Target, a CheY-like receiver domain from Flavobacterium: MSFQSYIKNIFLTDDDSDDCVLFSEALQELFPNEKANLTITNDGVKLMEALKEKVPPAPEVIFLDLNMPRKNGFECIAEIRNTPKYKNIPIIIFSTSSNNDIVDKTYAHGANYYICKPQSYPLLKKTIAFVLSFDLKKLSQQPLRDKFVINMA

Starting design, a 94-residue minibinder: VPPVSLEELDEAFAGDLERLRALLARLREAIRRGRLSREEAVEYRDRLKEISDEIFRILMSPAMRQKPKEERQPFKDVFFALRKAIEELEERLQ

Folding the sequences together gives this model.
């Protein structure tokens, strides 16, 4: 499994520090010599600050948790989609929830894909590798709703 | 004979994460010194993967997510020690 060479900057926004370090370890194990940067922010306010500071260039993908203090994931999607220089940044929801109403809401807000946080470490690695194998067109699209949720189980 | 048995690792995992971390450090030294046969390296790698998967599952559980940082930190420390030992065993087996 390889990731696409155009992916240089990956953002992860998640208020759970365990989820962040586990994601970072999975990414490092998958691509130990890889040049992509991982930028971690712990709430939606810090995400928007990082976008303001680091764009341009936009990250190729944002992995985004929903339940965060100060500014939640829905608010982040809305703000990103309403900001011209960020509006096309691919957003992958990375959440503990499998609730269909929540999934539908993130789809309606303009997220590109939805991942329910895997409960096994091999599945976490497999899921990250799968999403990062997308070419730019596939990563940047919003698929039909029946292809929106990624489940590698 | 490896200096740390699988039984010792399992017992430490069941009740004493600080001891498990110490045992993993000793195991990693034995790996670096070439003291495991190829068959032992496979057996230990597979068992360590099982333990690391269980620790991951504990860390991701709703109950653990609600715990204070100090209570979660020993599980994180052992998880990373396990991942390092697994990496070294996999390099040996290449």
């Amino acid at each position: 499994m390889s990731f696409q060479s155009y992916i240089k900057n990956i953002f992860l926004t998640d208020d759970d520090s365990d989820d962040c370090v586990l994601f970072s370890e999975a990414l490092q194990e998958l691509f130990p010599n890889e040049k992509a940067n991982l930028t971690i922010t712990n709430d939606g306010v810090k995400l928007m600050e990082a976008l303001k500071e680091k764009v341009p260039p936009a990250p190729e993908v944002i992995f985004l948790d929903l339940n965060m203090p100060r500014k939640n994931g829905f608010e982040c999607i809305a703000e990103i989609r309403n900001t011209p220089k960020y509006k096309n940044i691919p957003i992958i929801i990375f959440s503990t929830s499998s609730n269909n109403d929540i999934v539908d809401k993130t789809y309606a807000h303009g997220a590109n894909y939805y991942i329910c946080k895997p409960q096994s470490y091999p599945l976490l690695k497999k899921t990250i590798a799968f999403v990062l194998s997308f070419d730019l067109k596939k990563l940047s699209q919003q698929p039909l709703r029946d292809k929106f949720v990624i489940n590698m189980a | 004979v490896p200096p740390v048995s699988l039984e010792e690792l399992d017992e430490a995992f069941a009740g004493d994460l600080e001891r498990l971390r110490a045992l993993l450090a000793r195991l990693r030294e034995a790996i670096r010194r070439g003291r495991l046969s190829r068959e032992e390296a496979v057996e230990y790698r597979d068992r360590l993967k099982e333990i690391s998967d269980e620790i991951f599952r504990i860390l991701m559980s709703p109950a653990m997510r609600q715990k204070p940082k100090e209570e979660r930190q020993p599980f994180k420390d052992v998880f990373f020690a396990l991942r390092k030992a697994i990496e070294e065993l996999e390099e040996r087996l290449q």

The site on the target comprised an acidic stretch from Asp16 to Glu29, mostly helical and including the hydrophobic Val21 and Leu22, and a loop and helix running from Lys117 to Lys125. The starting binder laid Phe56, Phe79 and Phe80 against this surface and paired Arg65, Arg72, Lys76 and Arg83 with its carboxylates. All structures and outcomes below were computed with a structural model, and although plausible, they have not been checked by experiment. Substitutions always refer to the binder, and the parent sequence is the best design up to that point.

## Design 1: position 80

With leucine in place of Phe80, predicted affinity rose. Both side chains packed from helix 5 against the target's Val21 and Glu25, and the binder's Lys76 now reached Val21 too. The smaller, still hydrophobic leucine may have let the helix settle more comfortably. This became the parent sequence.

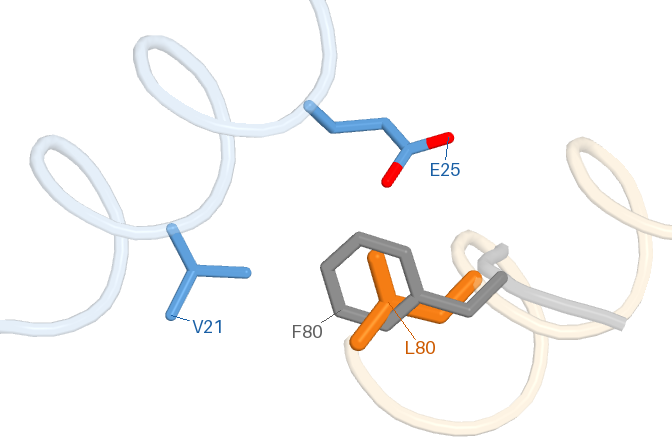
Leucine in place of Phe80 beside target Val21 and Glu25, with the old side chain gray, the new one orange and target residues blue. These views use one predicted model apiece and draw its polar contacts as dashes; the description keeps to bonds found in a majority of the models.

## Design 2: positions 56, 60 and 76

Glutamine in place of Phe56, leucine in place of Met60 and glutamine in place of Lys76 brought a large predicted loss. No reliable pose emerged. In the parent, Phe56 had rested on target Leu22, Gln119, Ser120, Tyr121 and Leu124, Met60 had only grazed the target, and Lys76 had paired with target Asp18. Losing the buried ring was a plausible cause, though untested alone.

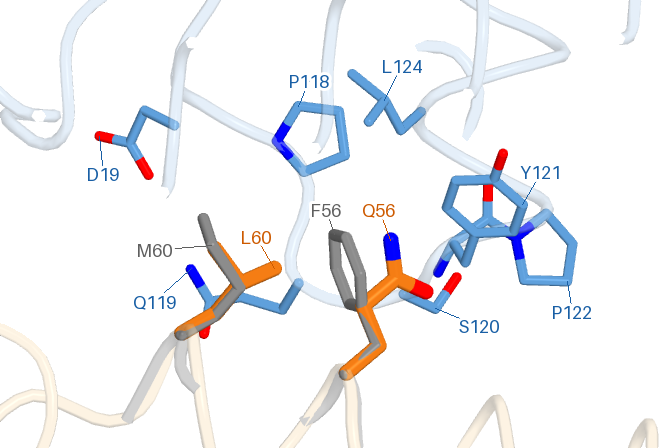
Glutamine and leucine in place of Phe56 and Met60, overlaid on the earlier pose near target Asp19, Gln119 and Tyr121.

## Design 3: positions 53, 65 and 83

Given serine in place of Asp53, histidine in place of Arg65 and alanine in place of Arg83, predicted affinity fell sharply. The model could not place the binder with confidence. Asp53 had touched target Pro122, Arg65 had formed salt bridges with target Asp16 and Asp19, and Arg83 had paired with target Glu29 while lying against Tyr121. Their separate contributions were unresolved.

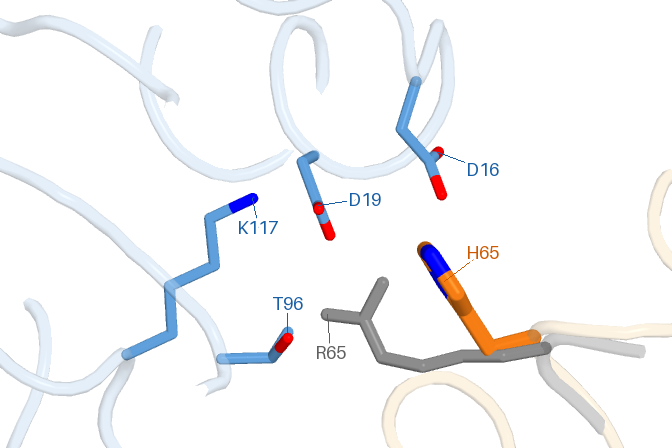
Histidine in place of Arg65, overlaid on the earlier pose near target Asp16, Asp19 and Lys117.

## Design 4: positions 65, 79, 80 and 83

Glutamate in place of Arg65, tyrosine in place of both Phe79 and Leu80, and lysine in place of Arg83 gave much lower predicted affinity. The pose was uncertain. Glutamate would have faced the target's Asp16 and Asp19, while the tyrosines added bulk and hydroxyls near its Val21 and Leu22; either could have hurt.

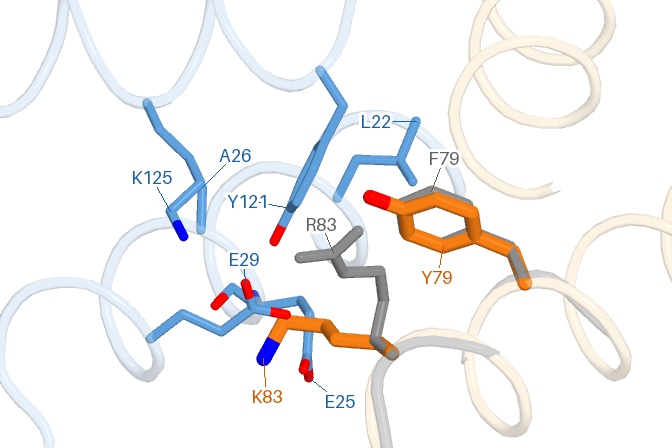
Lysine and tyrosine in place of Arg83 and Phe79, overlaid on the earlier pose near target Leu22, Glu29 and Tyr121.

## Design 5: positions 56, 65, 72 and 79

This design had valine in place of Phe56, glutamate in place of Arg65, phenylalanine in place of Arg72 and histidine in place of Phe79. Predicted affinity decreased greatly, and no dependable complex was found. The substitutions removed both phenyl rings from target Leu22 and Tyr121, along with arginines that had paired with target aspartates, probably weakening packing and charge attraction together.

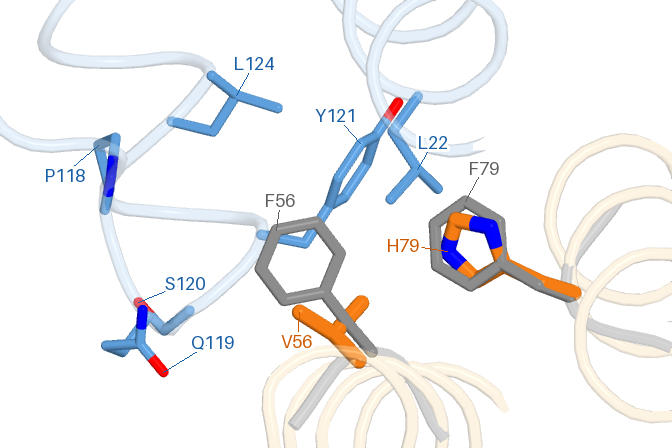
Valine and histidine in place of Phe56 and Phe79, overlaid on the earlier pose near target Leu22, Tyr121 and Leu124.

## Design 6: positions 56, 78 and 86

Tyrosine in place of Phe56, alanine in place of Val78 and valine in place of Ile86 produced a predicted gain. Tyr56, on helix 3, kept the phenylalanine's packing and added a hydrogen bond to the backbone of target Pro118. Positions 78 and 86 made no lasting target contact, so that bond was the likeliest explanation, although it was not isolated. All three substitutions were carried forward.

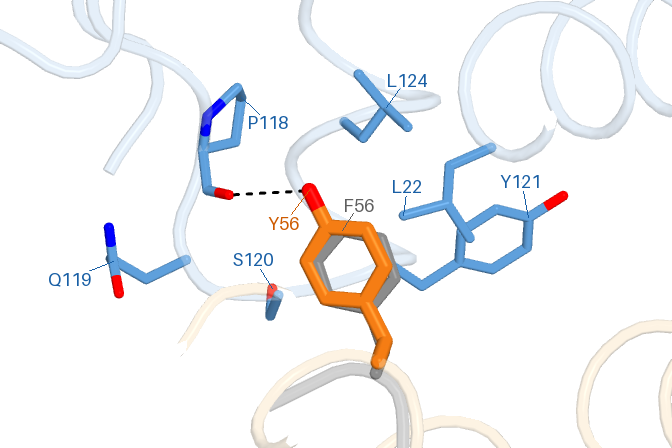
Tyrosine in place of Phe56, with target Leu22, Pro118, Tyr121 and Leu124.

## Design 7: positions 53, 56 and 87

With leucine in place of Asp53, methionine in place of Tyr56 and arginine in place of Glu87, predicted affinity was far lower. No convincing pose remained. Methionine could supply neither the tyrosine's flat ring nor its hydrogen bond, but the leucine near target Pro122 may also have mattered. Glu87 had made no steady target contact.

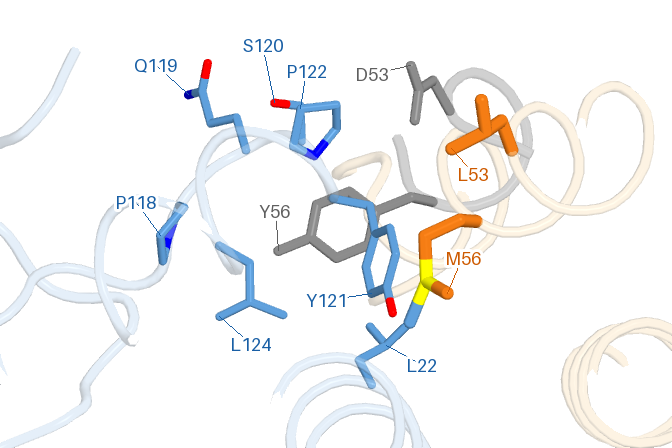
Methionine and leucine in place of Tyr56 and Asp53, with target Pro118, Tyr121 and Pro122.

## Design 8: positions 15, 40, 65 and 87

Glutamate in place of Gly15, glutamine in place of Glu40, lysine in place of Arg65 and methionine in place of Glu87 increased predicted affinity. Lys65, on helix 4, retained the salt bridges to target Asp16 and Asp19 without the arginine's close approach to the like-charged target Lys117. Met87 packed on target Glu29, which a glutamate would tend to repel.

The binder's Leu59 and Met60 also settled onto target Leu22, and Met60 onto Asp19. Positions 15 and 40 stayed off the interface. No single substitution could be credited, and all four entered the parent sequence.

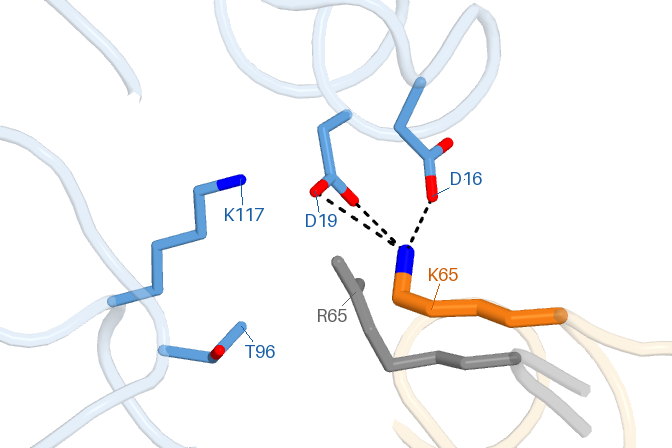
Lysine in place of Arg65, with target Asp16, Asp19 and Lys117.

## Design 9: position 87

Lysine in place of Met87 left predicted affinity about the same. It still touched target Glu29 and added a salt bridge to Glu25. An exposed ion pair often barely repays the cost of shedding water, which may have applied here. The parent kept methionine.

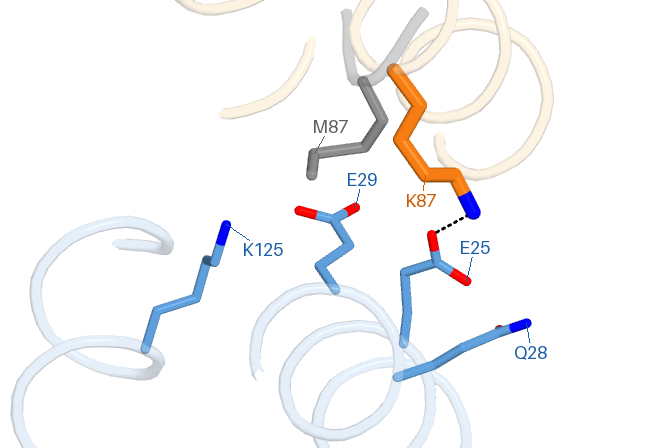
Lysine in place of Met87, with target Glu25, Glu29 and Lys125.

## Design 10: positions 60, 76 and 79

A design with histidine in place of Met60, arginine in place of Lys76 and aspartate in place of Phe79 showed a large predicted loss. Its placement was unreliable. Arginine preserved the charge facing target Asp18, but histidine made the contact with target Leu22 more polar. Aspartate was the main suspect, putting a carboxylate where a ring had covered target Leu22, Glu25 and Tyr121.

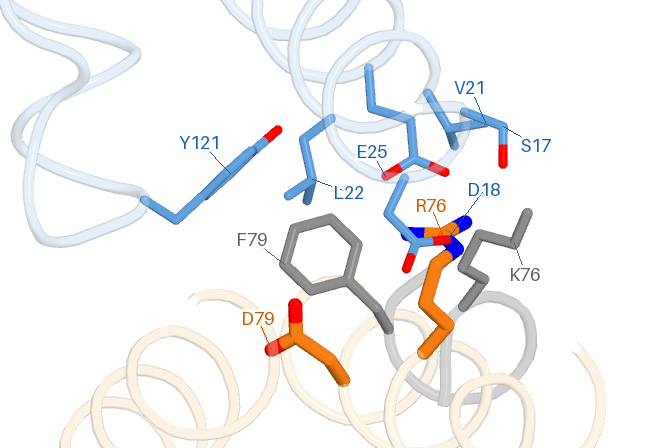
Arginine and aspartate in place of Lys76 and Phe79, with target Asp18, Leu22, Glu25 and Tyr121.

## Design 11: positions 60, 80 and 83

With leucine in place of Met60, glutamate in place of Leu80 and glutamine in place of Arg83, predicted affinity fell steeply. Leu60 scarcely reached the target. Glu80 kept the leucine's contacts but set a negative charge beside target Glu25, and Gln83 exchanged the salt bridge with target Glu29 for hydrogen bonds to Glu29 and Tyr121. The binder's Glu90 also came near Glu29, suggesting that helix 5 had become too acidic for this surface.

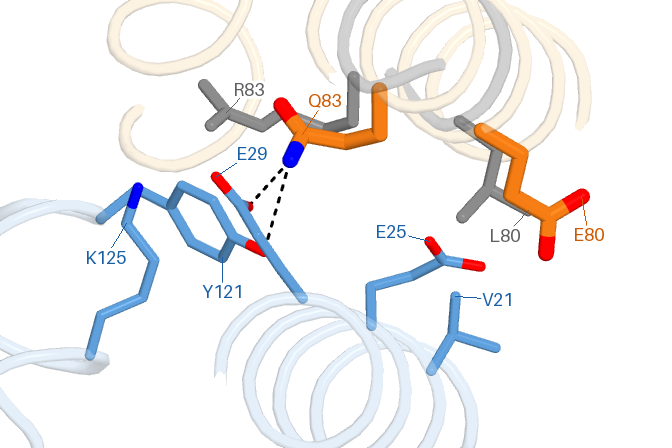
Glutamine and glutamate in place of Arg83 and Leu80, with target Val21, Glu25, Glu29 and Tyr121.

## Design 12: position 53

Predicted affinity decreased with lysine in place of Asp53. In this parent, the aspartate packed on target Ser120 and hydrogen-bonded to the backbone of Tyr121; lysine merely touched Pro122. The binder's Tyr56, Leu59 and Met60 also lost some packing, so a short hydrogen-bond acceptor probably helped seat helix 3.

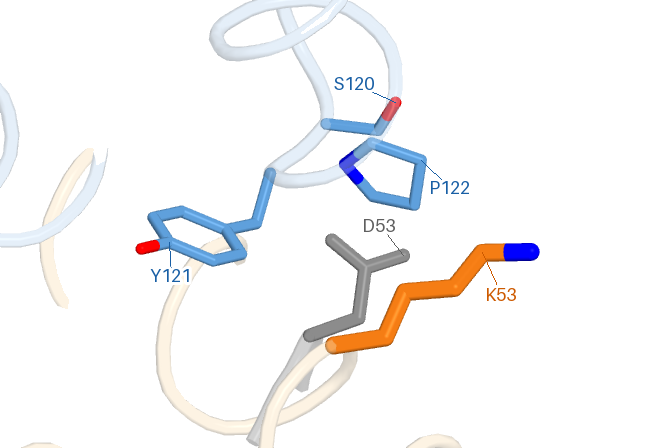
Lysine in place of Asp53, with target Ser120, Tyr121 and Pro122.

## Design 13: position 60

Leucine in place of Met60, on its own, made no appreciable difference to predicted affinity. Methionine's packing on target Asp19, Leu22 and Lys117 gave way to glancing contacts, while the binder's Tyr56 gained packing on target Pro118. This pointed to the other substitutions as the likelier causes in designs 2 and 11. Met60 was retained.

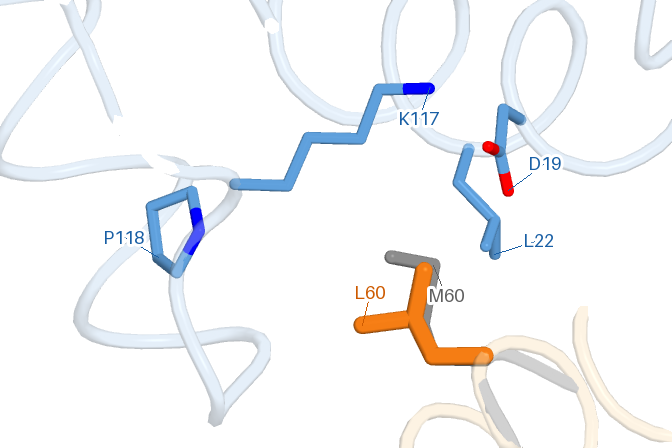
Leucine in place of Met60, with target Asp19, Leu22, Lys117 and Pro118.

## Design 14: position 72

Tryptophan in place of Arg72 made predicted affinity much lower. The salt bridge to target Asp18 became simple packing, the binder's Lys76 stopped packing on that aspartate, and the binder's Asp53 lost its hold on target Ser120 and Tyr121. A bulky ring against a carboxylate seemed to have disturbed the wider interface.

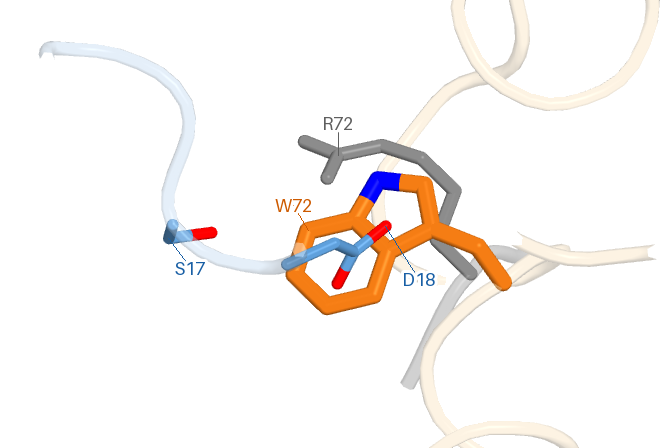
Tryptophan in place of Arg72, with target Ser17 and Asp18.

## Design 15: position 79

With leucine in place of Phe79, the predicted loss was large. Leucine reached target Leu22 but no longer Glu25 or Tyr121, and the binder's Asp53 and Leu59 lost their contacts too. Hydrophobicity alone was apparently insufficient: the ring had spanned both halves of the site.

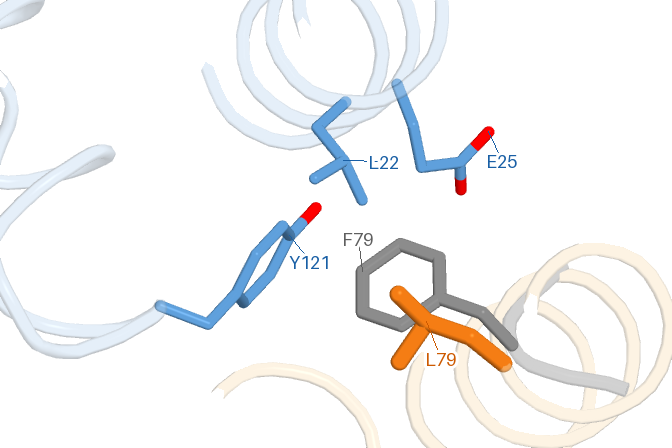
Leucine in place of Phe79, with target Leu22, Glu25 and Tyr121.

## Design 16: position 65

Glutamate in place of Lys65 lowered predicted affinity. The salt bridges to target Asp16 and Asp19 disappeared, leaving a negative charge near Asp16. Repulsion replacing attraction was the probable cause, and may also have contributed in designs 4 and 5.

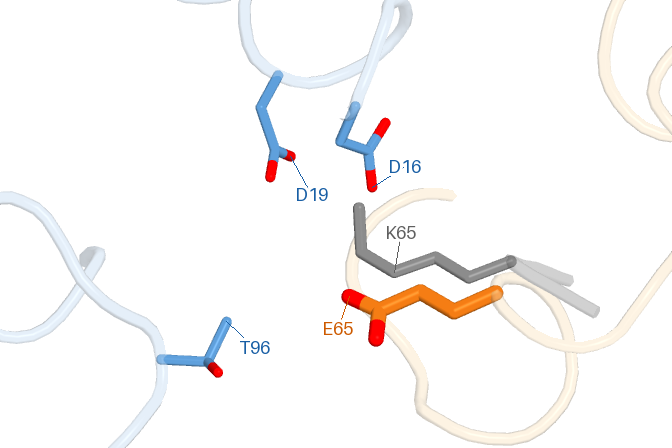
Glutamate in place of Lys65, with target Asp16, Asp19 and Thr96.

## Design 17: positions 4, 35 and 53

Proline in place of Val4, glutamine in place of Arg35 and asparagine in place of Asp53 left predicted affinity essentially unchanged. The first two lay in loops without steady target contact. Asn53 preserved the packing on target Ser120 and the hydrogen bond to Tyr121's backbone, implying that shape and an acceptor mattered more than charge. The parent sequence stood.

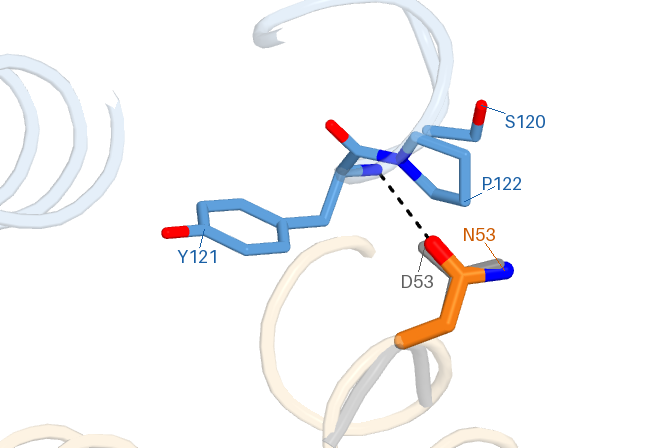
Asparagine in place of Asp53, with target Ser120, Tyr121 and Pro122.

## Design 18: positions 65, 72, 76 and 87

With histidine in place of Lys65, serine in place of Arg72, methionine in place of Lys76 and asparagine in place of Met87, predicted affinity held roughly level. His65, Ser72 and Asn87 hydrogen-bonded to target Asp19, Asp18 and Glu29, respectively. Met76 gave up the lysine's polar bonds but extended its packing to target Leu22, while the binder's Phe79 lost contact with Glu25.

The binder's Lys69 formed a new salt bridge with target Asp18, and this, with the hydrogen bonds, may have offset the lost ion pairs. The substitutions were not carried forward.

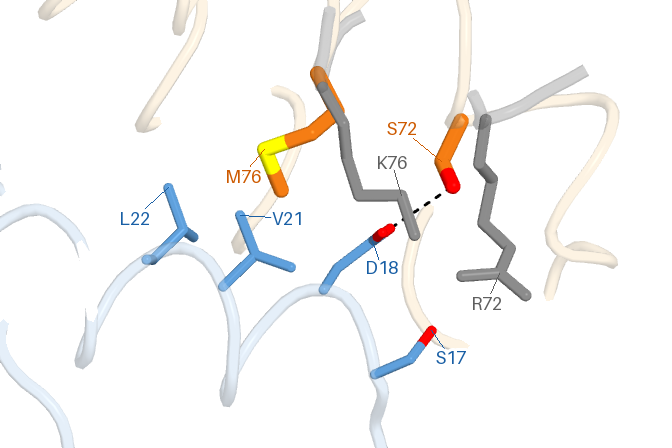
Methionine and serine in place of Lys76 and Arg72, with target Ser17, Asp18, Val21 and Leu22.

## Final design and target preferences

Design 8, which inherited the substitutions of designs 1 and 6, was the best overall, with a confidently modelled interface and much higher predicted affinity than the start.

Final sequence: VPPVSLEELDEAFAEDLERLRALLARLREAIRRGRLSREQAVEYRDRLKEISDEIYRILMSPAMKQKPKEERQPFKDAFLALRKAVMELEERLQ

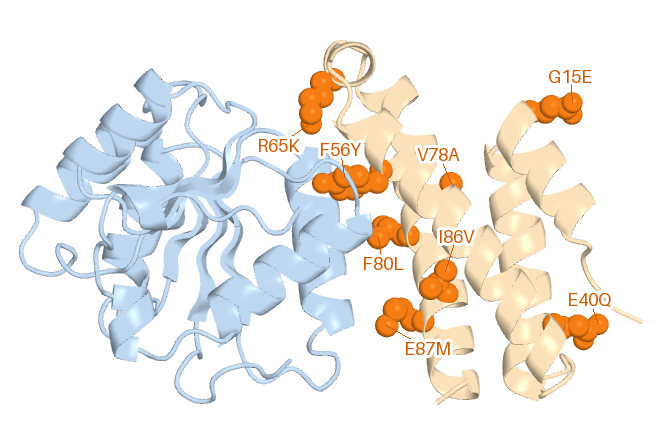
The whole final complex, with the target pale blue, the binder pale orange and side chains differing from the start as orange spheres.

The predictions favored an aromatic center over the target's Leu22 and Tyr121: tyrosine at binder position 56, able to bond to the Pro118 backbone, and phenylalanine at 79. Beside these, they favored leucine at 80 against target Val21, and aspartate or asparagine at 53 for the Tyr121 backbone. Binder positions 60 and 87 were more permissive.

The target's acidic edge was best served by positive or hydrogen-bonding side chains, with Lys65 facing Asp16 and Asp19, Arg72 and Lys76 facing Asp18, and Arg83 facing Glu29. Neutral residues at 65, 72 and 76 were tolerated together when the binder's Lys69 paired with Asp18. The predictions argued against glutamate at 65, lysine at 53, tryptophan at 72 and leucine at 79. On the weaker evidence of combined substitutions, they also disfavored acids at 79 or 80, and losing either Arg83 or the ring at 56.